Student: What surface of the target does this antibody Fv cover?

Tutor: Mostly a long loop, with parts of the neighbouring strands, on a bacterial Ig-like domain-containing protein from a Gemmatimonadota bacterium.

Student: Here is the target sequence: MIRRIFPIILLAACAASGESDLDPGLSLTTEPAVAAAGQSVTLSLNNQTAWPVGYNLCTSLLERESGGNWEPVREDRICTMELRMLAPEADTQEQLELPTTLEPGTYRFSANVEDRGSIEQISSEPFEVR

And here is the starting antibody: VH: EVQLQESGPSLVKPSQTLSLTCSVTGDSITFDFWSWIRKFPGNKLEYMGYILLDGSTFYHPSLKSRISITRDTSKNQYYLQLNSVTTEDTATYYCASGYLTVWGAGTTVTVSS VL: DIVLTQSPATLSVTPGDSVSLSCRASQSIDKNLHWYQQKSHESPRLLIKYASILESGIPSRFSGSGSGTDFTLSINSVETEDFGMYFCQQSYGQLVTFGGGTKLEIK

Predicted structure:
């Protein structure tokens, strides 16, 4: 089995200023830019590639910036193994509830997307939690 | 490329704990789902459960009282423990990643006195 | 639990024949049905995902169709390497389940 892995692209400074996507036509975004613990955030995946991609946004990993690194936040979210397919030029959204115990700080989501048999990791631009 | 390899005992006595290791090579253990599946004699497949990178787990309801799936990200490994085994736990055990897209080679475990 | 019923249990064919394998779900699972091949002494290999999407590296003689409760795996012109077990698998429900399998064997 041949599996292609795209490098993890850190979108912090570059993506926040409206720079182009570093992934080939895939983007992950969050709304709002400032949220509270326990608040629902909207996670959006956009597919501007020529082929369908597989996803499951429930399993997206919440990460906190700490000491120049991104550290996973434990969420204990229960997800099905449902594979969803996102067509070319389409987008999809999911509401994800932030943990009620979440500390203030800078956060992002990272999702794994299946692209033609390879898993690609894509991260959202950072957002703030107050 | 990602490769998975199961390891552990091929023979376990009834009432003991079955412990298996899945070793992942090629890439890190960062995928969404890291699963255990087993195949009984007679070609019946049973999904046993998963672990996610953040430590969240899901277990087959009939196994929930006896199963534990854990991981050690520093070793790029994850583990299955199945307590209080009986001969009905005789099966080939597989680890698998993602949406069950990459499977290990499987390891046959016989539960017998 | 979502039960997947595969039929027939065994299908005996000559290389070059075209065949269809059936998988029926006990409730609607939309298109969350996947097909695997397992040859003797090998691990399962994903063939078709999301009912009809051919996995990368799988020969185009394999195809899948269906949605809801009725699904079909088709093999156009069976080759000698195609003999073995075929399983369907659903991931719509909380618990992943597999069909009982269809054995494709040489006549």

How should I read the results?

Tutor: Every structure and every effect on binding is a computed prediction, with nothing measured. H: and L: mark the antibody's heavy and light chains, and unprefixed residues are the target's. Numbering is sequential along each chain.

Student: What happens with L:Ser91 to Arg and L:Val96 to Phe?

Tutor: The design ranks far worse than the start. Both original CDR-L3 residues lie against Met81 in the target loop. Larger side chains may crowd it, but neither replacement can be placed reliably.

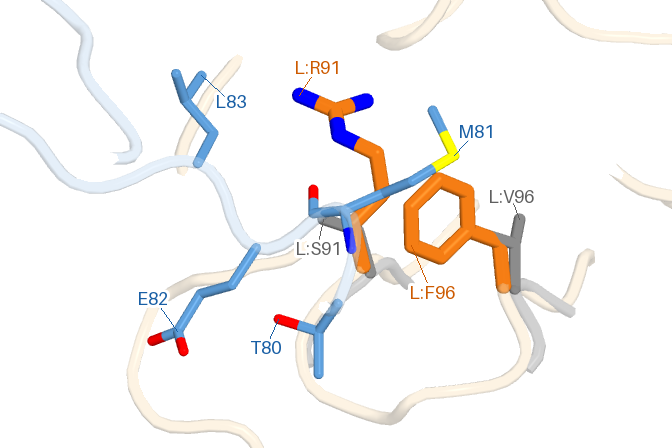
L:Ser91 to Arg and L:Val96 to Phe are overlaid on the earlier pose near Met81, with old side chains gray, new ones orange and target residues blue. Each close-up shows one of several predicted models, with close polar atoms joined by dashes; a bond that most other predictions lack is treated as absent in the text.

Student: And H:Thr30 to Arg with L:Ser91 to Gly?

Tutor: This ranks better and becomes the best design so far. L:Gly91 gives up serine's contacts with Met81 but keeps the backbone hydrogen bond to Glu82. Neither residue at H:30 touches the target consistently, so extra room beside the loop may be the benefit, though the replacements aren't separated.

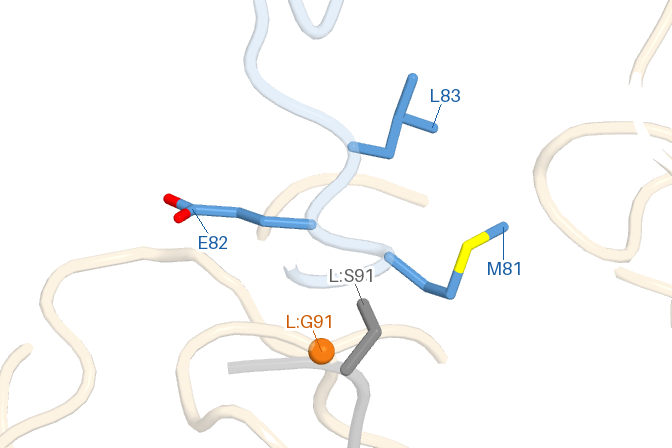
L:Ser91 to Gly is shown with Met81, Glu82 and Leu83.

Student: Building on that, what about H:Ser56 to Gly and L:Gln94 to Leu?

Tutor: It ranks about the same, so neither is kept. Glycine loses most of serine's contact with Arg74 and Asp76, while L:94 trades a hydrogen bond to the Cys79 backbone for hydrophobic contact with Ile78.

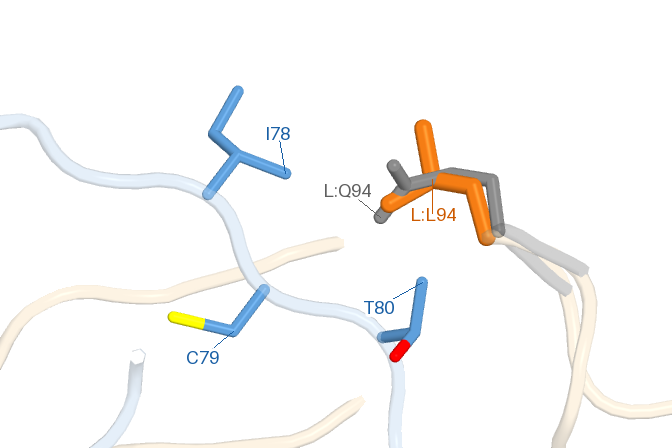
L:Gln94 to Leu appears beside Ile78, Cys79 and Thr80.

Student: How about H:Leu53 to Phe with L:Gly91 to Val?

Tutor: They are predicted to weaken binding greatly. Phenylalanine extends leucine's contact with Leu61 to Thr59 and Ser60, valine presses on Met81, and the antibody shifts. The added bulk may displace it.

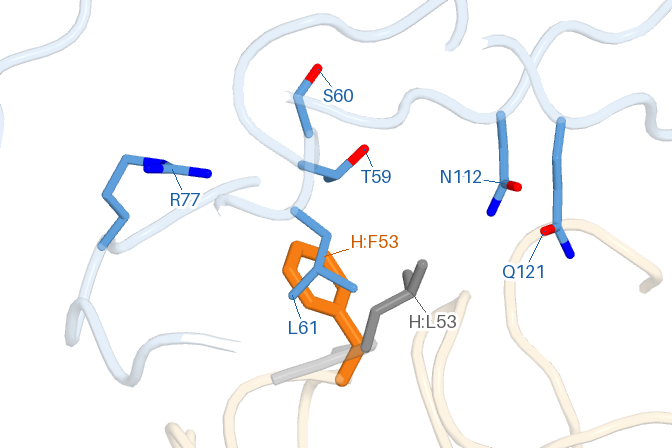
H:Leu53 to Phe is shown near Thr59, Ser60 and Leu61.

Student: H:Asp32 to Tyr and L:Ile53 to Thr?

Tutor: That design ranks worse. In CDR-H1, tyrosine hydrogen-bonds to the Ile119 backbone, whereas aspartate bonds to Asn112. In CDR-L2, the smaller, polar threonine only grazes Met85, which isoleucine rests against. Either loss could matter.

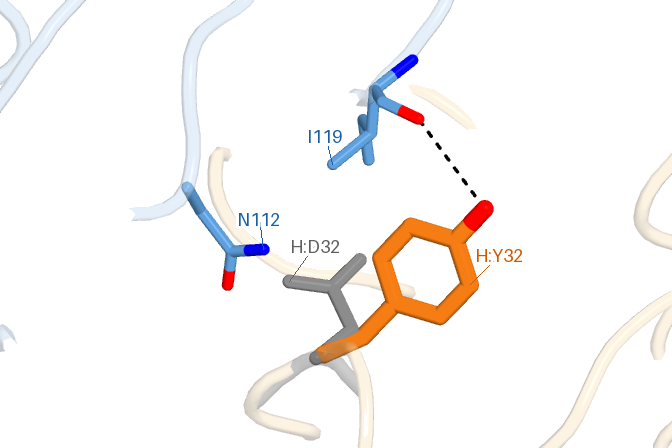
H:Asp32 to Tyr appears with Asn112 and Ile119.

Student: What do H:Phe31 to Tyr and H:Phe33 to Gly do?

Tutor: They are predicted to weaken binding. Tyrosine adds contact with Gln121, but glycine removes an aromatic ring from Met81, and L:Gly91 loses its bond to Glu82. Uncovering the methionine plausibly outweighs the gain.

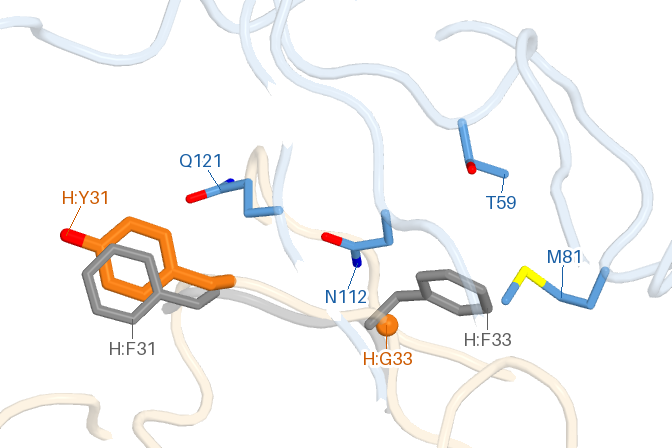
H:Phe31 to Tyr and H:Phe33 to Gly are shown with Met81, Asn112 and Gln121.

Student: And H:Leu52 to Gln with H:Ser56 to Gly?

Tutor: This CDR-H2 pair ranks far worse. Glutamine bonds to the Arg77 backbone, where leucine only brushes the surface, but glycine lets go of Arg74 and Asp76. CDR-H1 also loses hydrogen bonds to Asn112, which may be the greater cost.

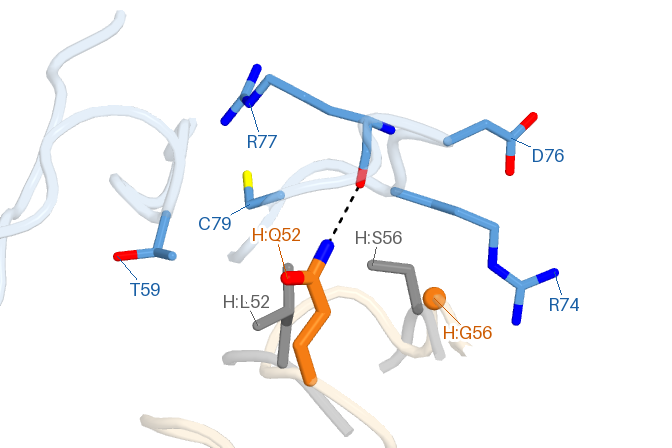
H:Leu52 to Gln and H:Ser56 to Gly appear near Arg74, Asp76 and Arg77.

Student: What about H:Phe31 to Tyr with H:Tyr50 to Ile?

Tutor: It ranks worse. H:Tyr31 again reaches Gln121. Isoleucine still touches Met81 but lacks the hydroxyl that bonds to the Cys79 backbone, a likely reason for the drop.

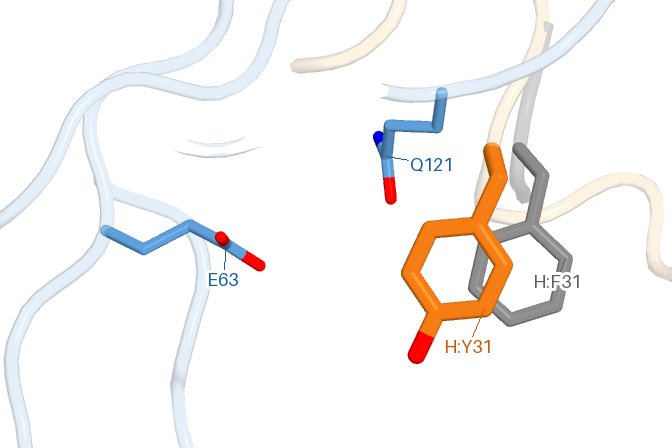
H:Phe31 to Tyr is shown with Glu63 and Gln121.

Student: H:Ser56 to Gly together with L:Ile53 to Pro?

Tutor: The pair is predicted to weaken binding. Glycine hardly reaches Arg74 and Asp76, and proline loses isoleucine's contact with Met85. The same glycine appears in a design with unchanged rank, so suspicion falls on proline, without proof.

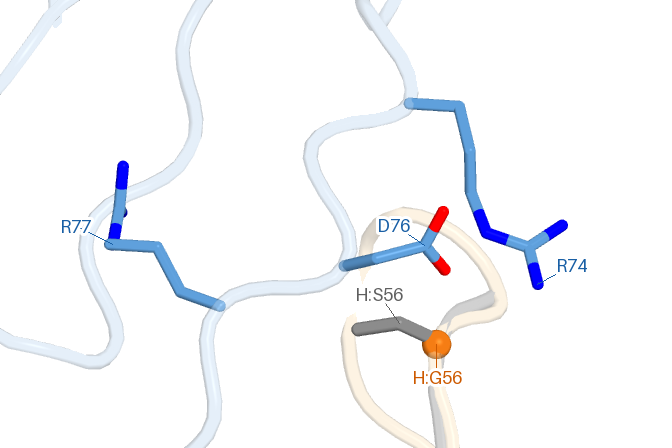
H:Ser56 to Gly appears beside Arg74, Asp76 and Arg77.

Student: How do H:Tyr50 to Gln and H:Leu53 to Asn fare?

Tutor: They rank far worse. Asparagine stays against Leu61 and adds a bond to the Thr59 backbone. Glutamine keeps Met81 but loses Cys79, again suggesting that tyrosine's reach and hydroxyl matter.

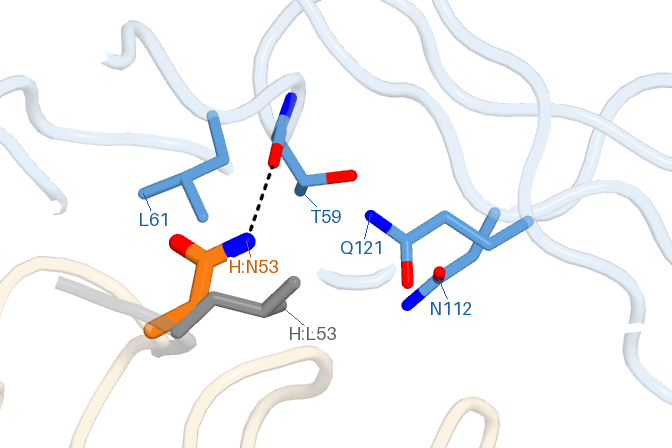
H:Leu53 to Asn is shown near Thr59 and Leu61.

Student: And H:Phe31 to Trp with L:Gly93 to Lys?

Tutor: This ranks worse. Tryptophan keeps the backbone bond to Asn112 and adds contact with Gln121, while L:93 only skims Thr80 either way. These contacts don't explain the decline.

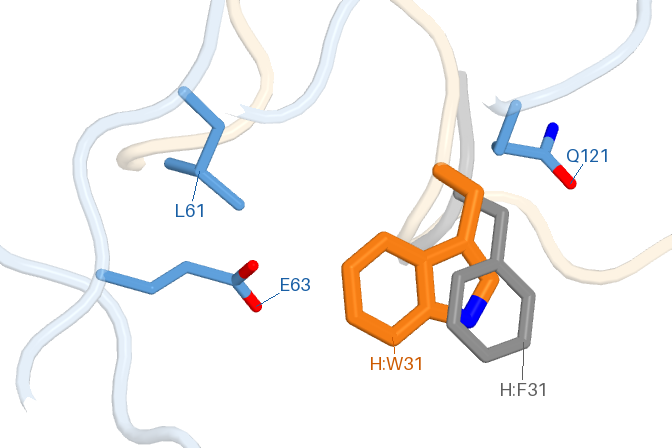
H:Phe31 to Trp appears with Leu61, Glu63 and Gln121.

Student: What about H:Tyr50 to Ile and L:Val96 to Asn?

Tutor: They are predicted to weaken binding sharply, and the antibody's placement becomes uncertain. Both original residues touch Met81. Removing tyrosine's bond to Cys79 while putting a polar amide beside the greasy methionine may undermine that site.

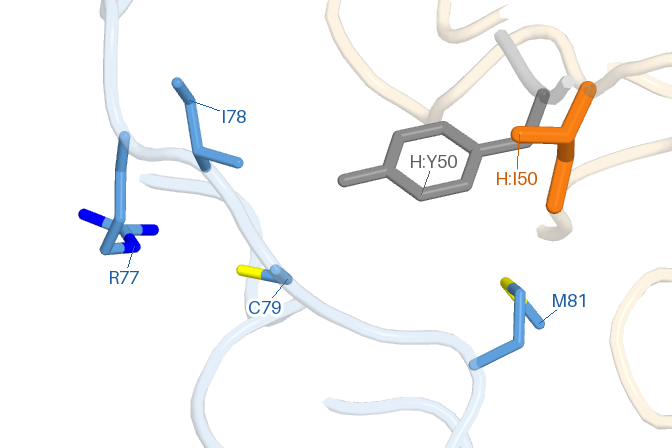
H:Tyr50 to Ile is shown with Arg77, Cys79 and Met81.

Student: H:Tyr99 to Asn with L:Lys49 to Tyr?

Tutor: That ranks far worse, with no dependable placement from which to read new contacts. H:Tyr99 in CDR-H3 spreads across Tyr55, Asn56, Leu83, Glu114 and Ile119, and framework residue L:Lys49 forms a salt bridge with Glu114. Losing that broad ring and the charge together probably costs too much.

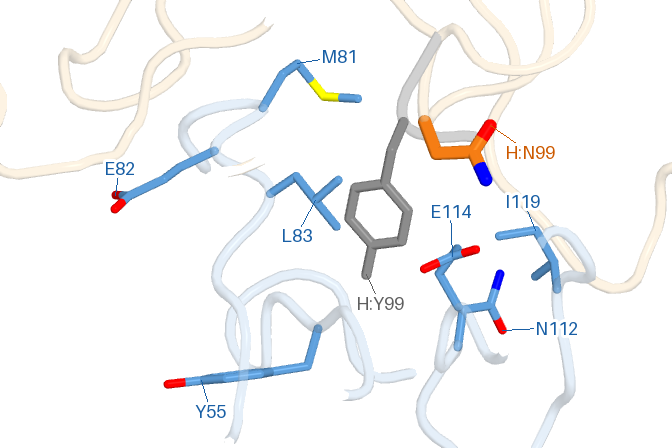
H:Tyr99 to Asn is overlaid on the earlier pose near Tyr55, Leu83 and Glu114.

Student: What follows from H:Asp32 to Asn and H:Asp54 to Arg?

Tutor: The design ranks far worse. Asparagine retains the bond to Asn112. Arginine abandons aspartate's bonds to the Glu75 and Asp76 backbone, reaches toward Ser60, and sits near Arg77, where the positive charges may repel.

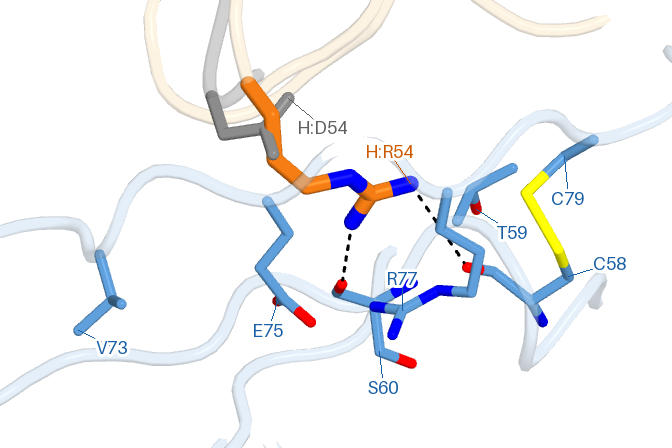
H:Asp54 to Arg appears among Ser60, Glu75 and Arg77.

Student: And H:Asp54 to Ser with L:Asp30 to Glu?

Tutor: They are predicted to strengthen binding greatly, giving a new best design so far. Serine bonds backbone to backbone with Glu75, and H:Arg30 now engages Ile119. A small, neutral residue may suit a stretch carrying both acidic and basic side chains. L:30, previously without consistent contact, comes near the like-charged Glu82, which offers no obvious benefit. Still, neither replacement is tested alone.

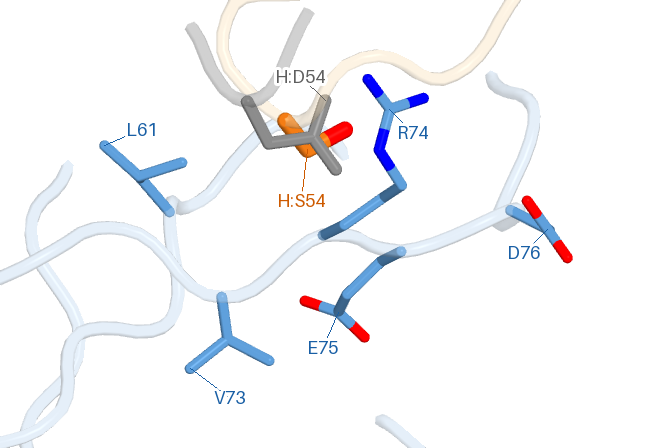
H:Asp54 to Ser is shown beside Arg74, Glu75 and Asp76.

Student: From there, what about H:Gly98 to Val and L:Gly91 to Val?

Tutor: It ranks far worse, so both glycines stay. Each valine pushes against Met81, and L:91 loses its backbone bond to that residue. Crowding is again a reasonable inference.

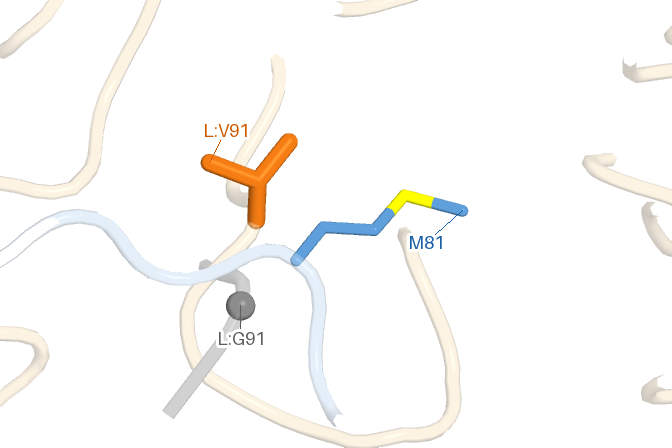
L:Gly91 to Val appears with Met81.

Student: Which design is best overall?

Tutor: The one carrying H:Thr30 to Arg, H:Asp54 to Ser, L:Asp30 to Glu and L:Ser91 to Gly. It ranks far better than the start, and its interface is predicted with confidence.

Its sequence is: VH: EVQLQESGPSLVKPSQTLSLTCSVTGDSIRFDFWSWIRKFPGNKLEYMGYILLSGSTFYHPSLKSRISITRDTSKNQYYLQLNSVTTEDTATYYCASGYLTVWGAGTTVTVSS VL: DIVLTQSPATLSVTPGDSVSLSCRASQSIEKNLHWYQQKSHESPRLLIKYASILESGIPSRFSGSGSGTDFTLSINSVETEDFGMYFCQQGYGQLVTFGGGTKLEIK

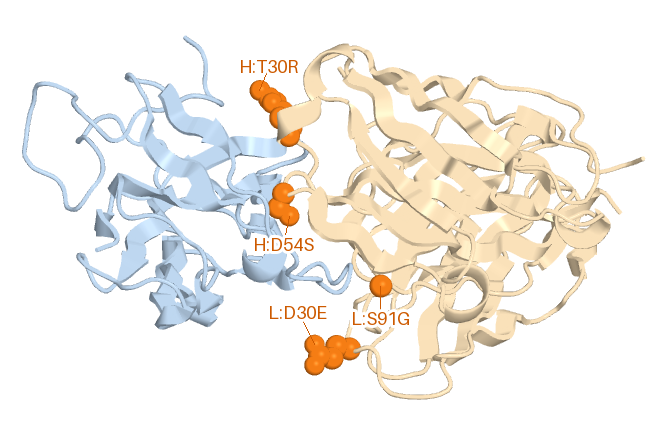
The whole final complex shows the target in pale blue and the antibody in pale orange, with changed side chains as orange spheres.

Student: So what does this target want from a binder?

Tutor: The predictions favor a roomy hydrophobic pocket for Met81, lined by H:Phe33, H:Tyr47, H:Tyr99, H:Leu100 and L:Val96, with glycine at L:91 bonding to the loop's backbone. They also favor hydrogen bonds further along that backbone: H:Tyr50 to Cys79, and small, neutral H:Ser54 to Glu75. Around this core, H:Asp32 bonds to Thr59 and Asn112, H:Arg30 meets Ile119, L:Tyr50 and L:Ile53 offer nonpolar surface to Met85, and L:Lys49 pairs with Glu114.

The predictions disfavor bulk at L:91, loss of the rings at H:33, H:50 or H:99, arginine at H:54, and replacements at L:53 that let go of Met85. Because every design changes two residues at once, each of these preferences remains an inference.